# Minibinder mutations against a halobacterial PemK-like toxin

The starting design was a 77-residue helical minibinder, modelled with its first helix lying along a helix and neighbouring loops of the target, a PemK-like, MazF-like type II toxin from Halobacteria. Its second helix reached the target through K52.

Target sequence: MTRGQLPNRIRRGDVVWVEDPFGFDASDGTDDPDDHPYVIISTDAHPFHGTEYLAMLITTTERDEAIGVQDTDWEYGSLSKPSYISPWTVVTVKDSALFGYQGQLEPIVVDTAVEQLPPYVGL

Starting design: HLTGSQRAAPLRATLSKEILKIARKKAAIYIKQLREKYGGILSEEEIIKIAKEIVYEDVAPLKEDARKAVEAVRKQN

Structure prediction before any mutation:
């Protein structure tokens, strides 16, 4: 995966790499470190925008509940492996923990992922 | 007994996925048509951008229909 320099301003739809957001390490001697990209879903309406963002996890695990990412879903950038947005995995990420930039997804894909969340939280 | 709001959210989630599928199918069709007509005149990036703009306009009425359907469910007793 090719990771670029972070933009000056993080925007909704940006796909970023985050320093260990769950505190996990690959401690069992496997070759695969446990890191994943995240899509930023929050906007500048977030009360701490610029310091913190809401994001959804992207994995390589296909599930019916996930939103698959296709090559044409990118405004720019890409991921080299089949990728899936996990709308049930919403995290706060600190701006200081971001270390890599993958590109930006089109609004329709981000909107679709975000629209999956309300039923999960009883709305 | 679910409220209208509790029924509306799963419908919105479902309709957004369906509209995304439609948008992707339309984009593939427009990209193919634009390549056939403008290949060698427009770059691949320009063709994809134009296709996405057309799809955005095509799906806008579908999004409005979905909004109305969701709101109708939300207001049910």
């Amino acid at each position: 995966m090719t990771r670029g320099q972070l933009p000056n301003r993080i925007r909704r739809g940006d796909v970023v790499w985050v320093e260990d957001p769950f505190g996990f390490d690959a401690s069992d001697g496997t070759d695969d470190p446990d890191d994943h990209p995240y899509v930023i879903i929050s906007t500048d309406a977030h009360p701490f925008h610029g310091t913190e963002y809401l994001a959804m996890l992207i994995t390589t695990t296909e599930r019916d509940e996930a939103i698959g990412v296709q090559d044409t879903d990118w405004e720019y950038g890409s991921l080299s492996k089949p990728s899936y947005i996990s709308p049930w995995t919403v995290v706060t990420v600190k701006d200081s923990a971001l270390f890599g930039y993958q590109g930006q997804l089109e609004p329709i894909v981000v909107d679709t992922a975000v629209e999956q969340l309300p039923p999960y939280v009883g709305l | 007994h679910l409220t209208g709001s509790q029924r509306a959210a799963p419908l919105r989630a479902t309709l957004s996925k369906e509209i995304l599928k439609i948008a992707r199918k339309k984009a593939a069709i427009y990209i193919k048509q634009l390549r056939e007509k403008y290949g060698g005149i427009l770059s691949e990036e320009e063709i994809i951008k134009i296709a996405k703009e057309i799809v955005y306009e095509d799906v806008a009425p579908l999004k409005e229909d979905a909004r109305k359907a969701v709101e109708a469910v939300r207001k049910q007793n």

All structures and binding outcomes here were computed predictions, not measurements.

## Step 1: R12L

Binder R12, in the first helix, lay against target E115 and formed a salt bridge with it. After R12L, the binder was predicted to hold on about as tightly as the starting design. Leucine still rested against E115, suggesting that the charge was dispensable. The mutation was not kept.

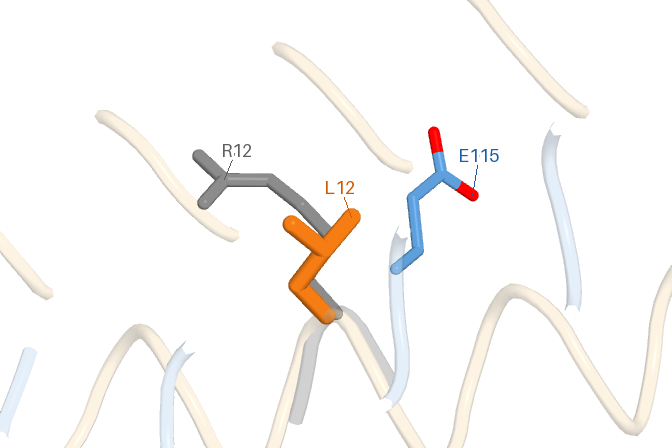
R12L beside target E115, with the old side chain gray, the new one orange and target residues blue. In every panel, a dashed line is a polar contact in that particular model; the text counts only contacts that most of the models share.

## Step 2: V59I

Binder V59, in the second helix, had no steady target contact. With V59I, binding was expected to persist unchanged. The larger isoleucine only grazed target I108, probably too lightly to matter, and valine stayed.

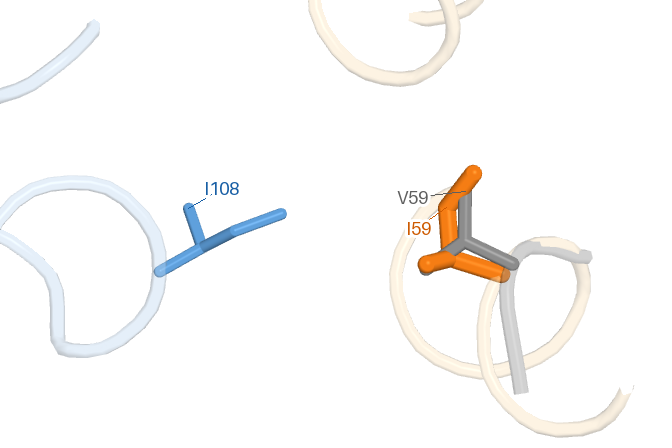
V59I with target I108.

## Step 3: R24I

Binder R24, in the first helix, hydrogen-bonded to the target's G68 backbone, leaned on Q70 and formed a salt bridge with D73. R24I produced far looser predicted binding than the starting design. The variant could not be placed reliably on the target. Isoleucine lacks arginine's reach, charge and hydrogen-bond donors, which this polar patch probably needed.

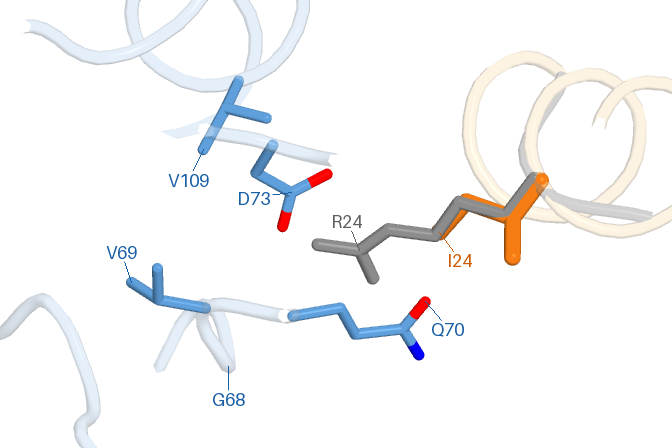
R24I laid onto the earlier pose, with target G68, Q70 and D73.

## Step 4: L20H

Binder L20, midway along the first helix, nestled against target I108 and T112. Predicted binding with L20H worsened sharply. Histidine touched target V109 and T112 and hydrogen-bonded to D73, while binder R24 lost its D73 salt bridge. Despite new contacts elsewhere, the polar ring seemed a poor substitute for leucine's fit.

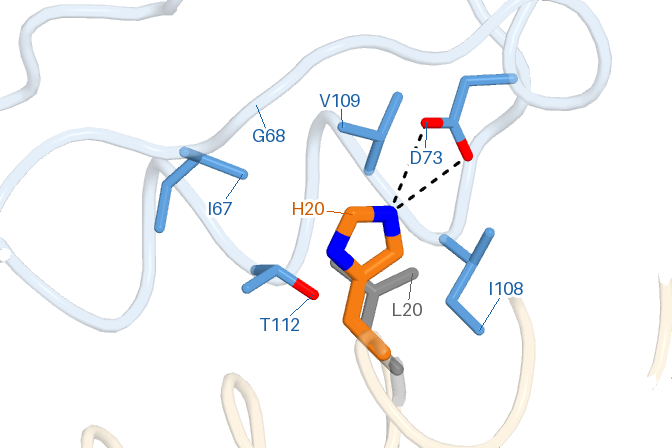
L20H among target D73, I108, V109 and T112.

## Step 5: K52T

Binder K52 hydrogen-bonded to the target's T72 and W74 backbones, touched T72 and formed a salt bridge with E106. After K52T, the binder's modelled hold was far looser. Threonine merely touched E106, presumably because a short, neutral side chain could not replace lysine's charged tip.

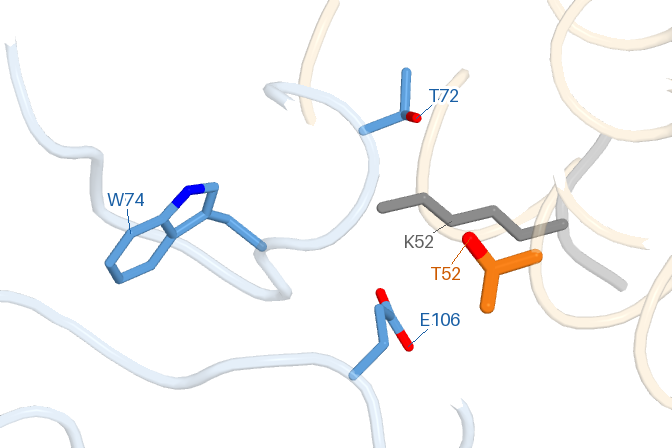
K52T with target T72, W74 and E106.

## Step 6: A9S and P10I

Early in the binder's first helix, A9 rested on target P119 and P10 just brushed it. With A9S and P10I applied, binding was expected to strengthen. Both new residues contacted P119, and serine added a hydrogen bond to the target's L123 backbone. Removing proline may also have steadied the helix, though neither mutation was tested alone. This became the best design so far.

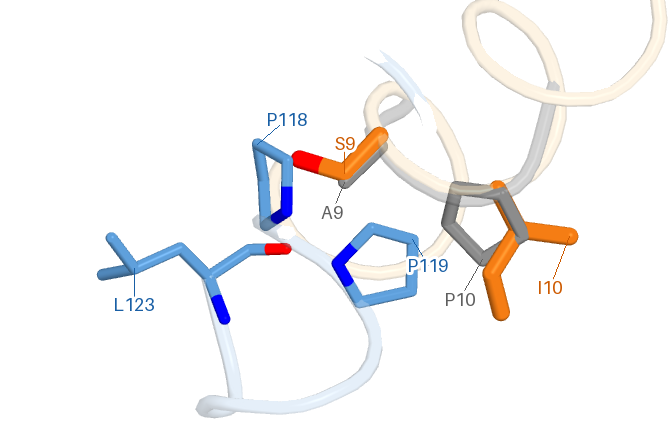
A9S and P10I near target P118, P119 and L123.

## Step 7: S5Q and I31V

At opposite ends of the binder's first helix, S5 skimmed target L123 and I31 skimmed T72. S5Q with I31V produced predicted binding equivalent to the best design so far. Glutamine remained marginal and valine made no steady contact, so little seemed at stake. Neither was kept.

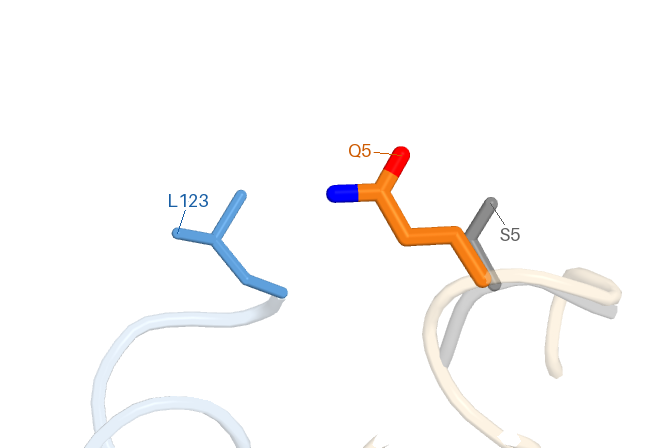
S5Q with target L123.

## Step 8: R12K

Binder R12 still formed its salt bridge with target E115. Predicted binding with R12K held. Lysine, also long and positive, reproduced both the contact and the bridge, and arginine stayed.

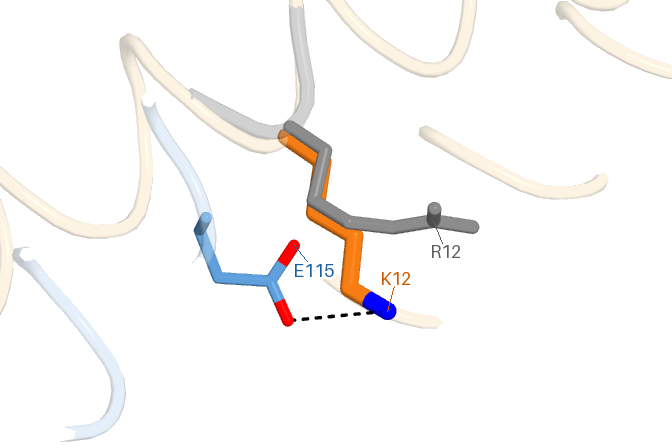
R12K with target E115.

## Step 9: S9A and R12P

Binder S9 touched target P119 and bonded to the L123 backbone, while R12 paired with E115. After S9A and R12P, the binder was predicted to hold on far more loosely. Both new residues made only faint contact, although binder K63 gained a salt bridge with target D111. Proline may have distorted the helix, but its effect could not be separated from losing serine's hydrogen bond.

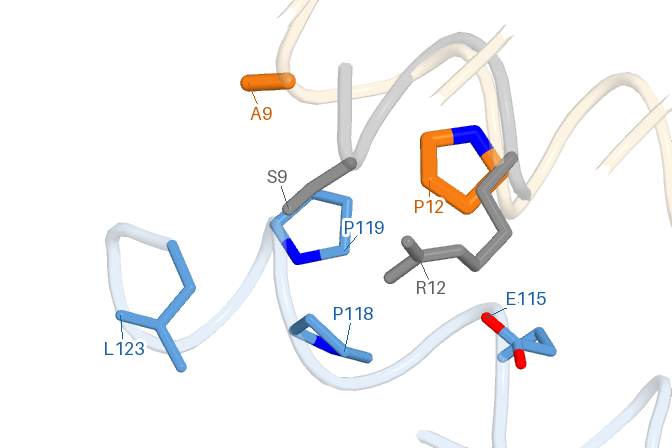
S9A and R12P near target E115, P119 and L123.

## Step 10: S9I and R24Y

Binder S9 met target P119 and L123, and R24 met G68, Q70 and D73. With S9I and R24Y applied, binding was expected to weaken greatly. No dependable bound arrangement emerged. The pair removed serine's hydroxyl and arginine's charge at widely separated sites, and either loss could have contributed.

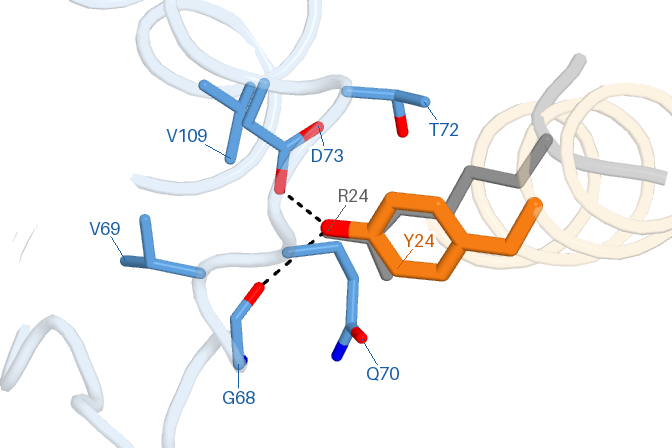
R24Y near target G68, Q70 and D73.

## Step 11: A13G

Binder A13, in the first helix, sat against target Q116 and hydrogen-bonded to it through the backbone. A13G produced equivalent predicted binding. Glycine kept that bond, although binder S16 lost its own to Q116. Alanine's methyl group apparently added little, but the mutation brought no gain and was dropped.

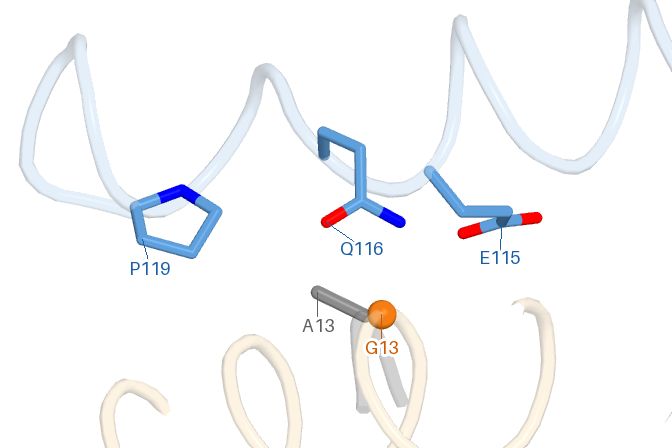
A13G with target E115, Q116 and P119.

## Step 12: A13R

Binder A13, close against target Q116, was next replaced by arginine. Predicted binding with A13R worsened. Arginine reached target E65 and the D64 backbone, and the binder shifted, pulling its S9 and I10 off target P119 and breaking the bond to L123. The long side chain probably did not fit the original arrangement.

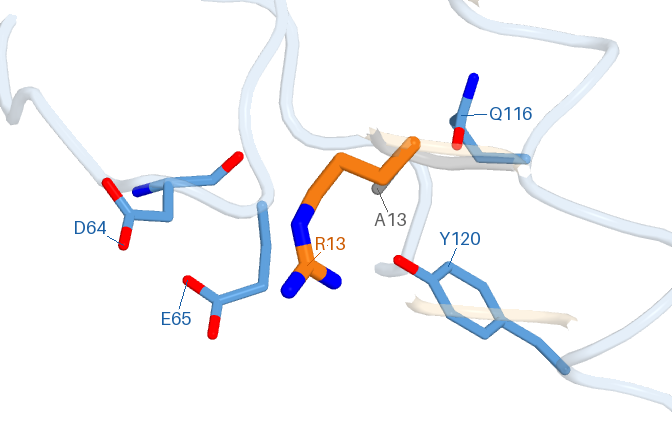
A13R with target D64, E65 and Q116, the old binder laid onto the new pose.

## Step 13: A13V and R24Y

Binder A13 adjoined target Q116, and R24 engaged G68, Q70 and D73. After A13V and R24Y, the binder's predicted hold was looser. Valine touched Q116 without the backbone bond. Tyrosine lay against Q70 and hydrogen-bonded to D73, but lacked the salt bridge and the G68 bond. Crowding by valine, the lost charge or both could explain the decline.

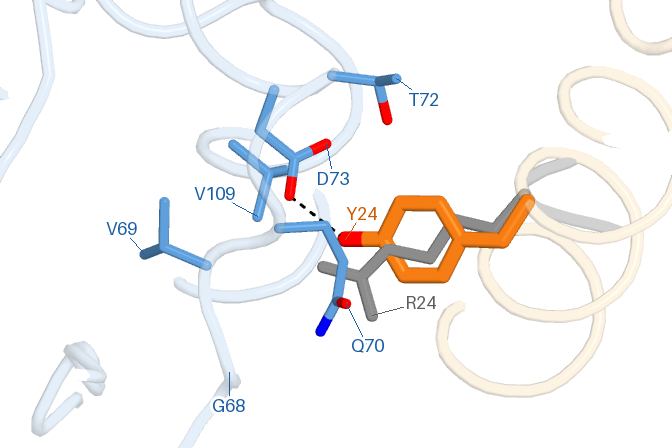
R24Y with target G68, Q70 and D73.

## Step 14: A13N

Binder A13, with its backbone bond to target Q116, was changed to asparagine. With A13N, binding was expected to weaken greatly. Asparagine only brushed target D64, E65 and Q116, while binder S9 lost its bond to L123 and I10 left P119. Limited room was again a likely cause, though size alone did not explain why asparagine fared worse than arginine.

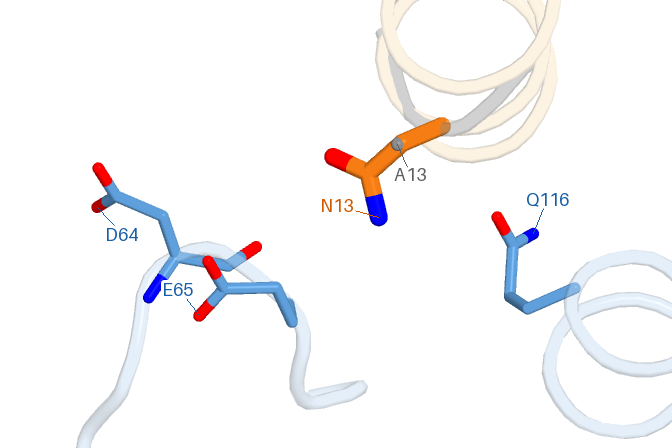
A13N with target D64, E65 and Q116, the old binder laid onto the new pose.

## Step 15: L20V

Binder L20 rested on target I108 and T112. L20V produced far looser predicted binding than the best design so far. Valine scarcely reached either residue, and binder S16 swapped its hydrogen bond from target Q116 to E115. Being hydrophobic was apparently insufficient without leucine's length.

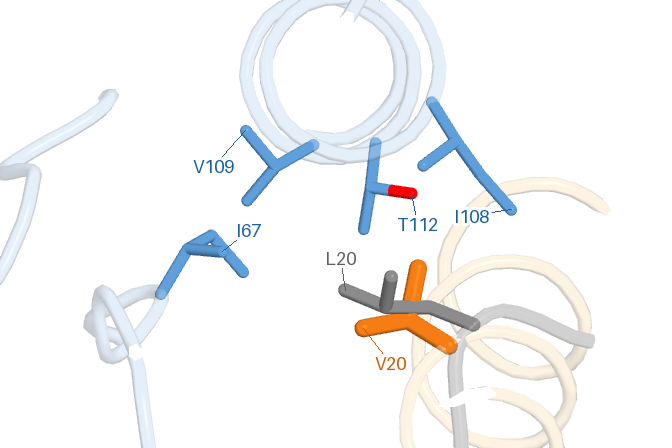
L20V with target I108 and T112.

## Step 16: R12L and L20M

Binder R12 paired with target E115, and L20 contacted I108 and T112. Predicted binding with R12L and L20M worsened sharply. The new leucine touched E115, while methionine met I67, V109 and T112 but not I108. R12L alone had been neutral in the starting design, so methionine's different shape was the likelier cause.

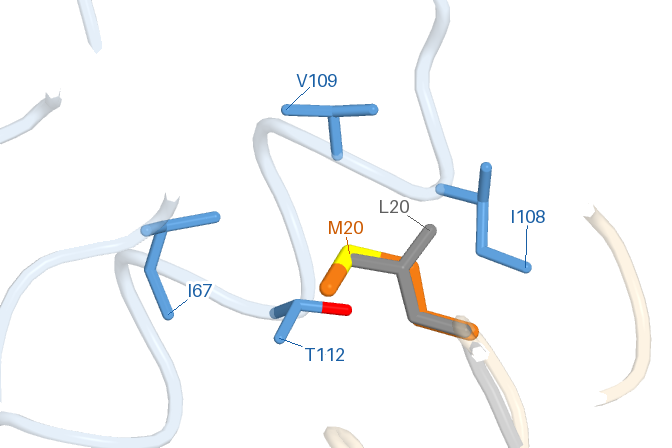
L20M among target I67, I108, V109 and T112.

## Step 17: A27L

Binder A27, a turn beyond R24, had no steady target contact. After A27L, the binder was predicted to hold on more tightly than the best design so far. Leucine reached target T72, and binder Y56 gained a hydrogen bond to E106. The longer side chain probably filled a gap at the interface's edge. A27L was carried forward.

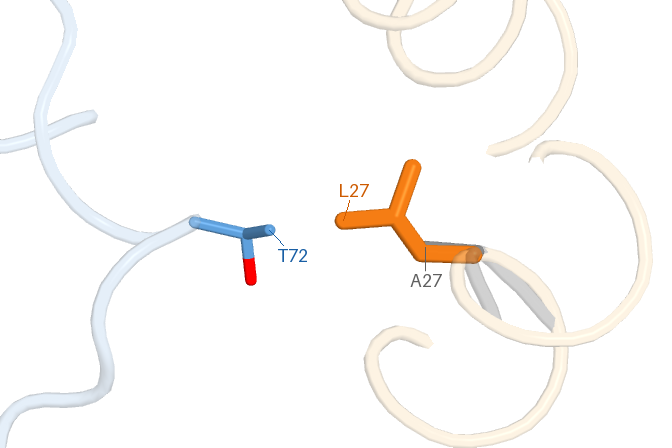
A27L with target T72.

## Step 18: R12K and E18L

Binder R12 bridged to target E115, whereas E18, in the same helix, made no steady contact. With R12K and E18L applied, binding was expected to persist unchanged. Lysine kept the bridge and leucine stayed clear of the target. Binder Y56 lost its bond to target E106 at no evident cost. Neither mutation was kept.

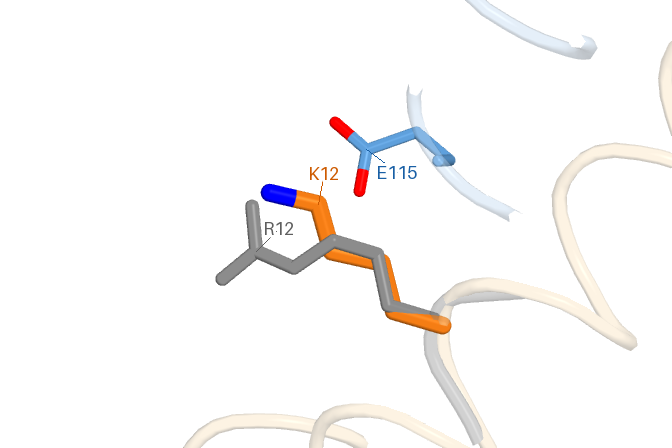
R12K with target E115.

## The resulting design

The best design overall carried A9S, P10I and A27L. Its interface was modelled with confidence, and its predicted binding was far better than at the start.

Final sequence: HLTGSQRASILRATLSKEILKIARKKLAIYIKQLREKYGGILSEEEIIKIAKEIVYEDVAPLKEDARKAVEAVRKQN

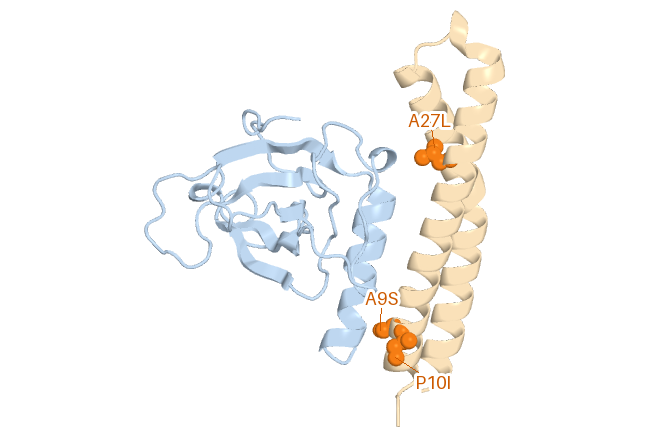
The whole final complex, with the target pale blue, the binder pale orange and side chains differing from the start as orange spheres.

## What this target wants from a binder

The predictions favored leucine at binder position 20, fitted against target I108 and T112. They also favored long, positive side chains at two polar sites: arginine at 24 for target D73 and the G68 backbone, and lysine at 52 for E106 and the T72 and W74 backbones. Position 13 did best with alanine or glycine, leaving room beside target Q116.

The predicted gains came at the ends of the interface, from serine 9 and isoleucine 10 together near target P119 and L123, and from leucine 27 against T72. Position 12 accepted arginine, lysine or leucine beside target E115.

The predictions argued against shorter, polar or differently shaped residues at binder position 20, short neutral ones at 24 or 52, anything larger than alanine at 13, and probably proline at 12.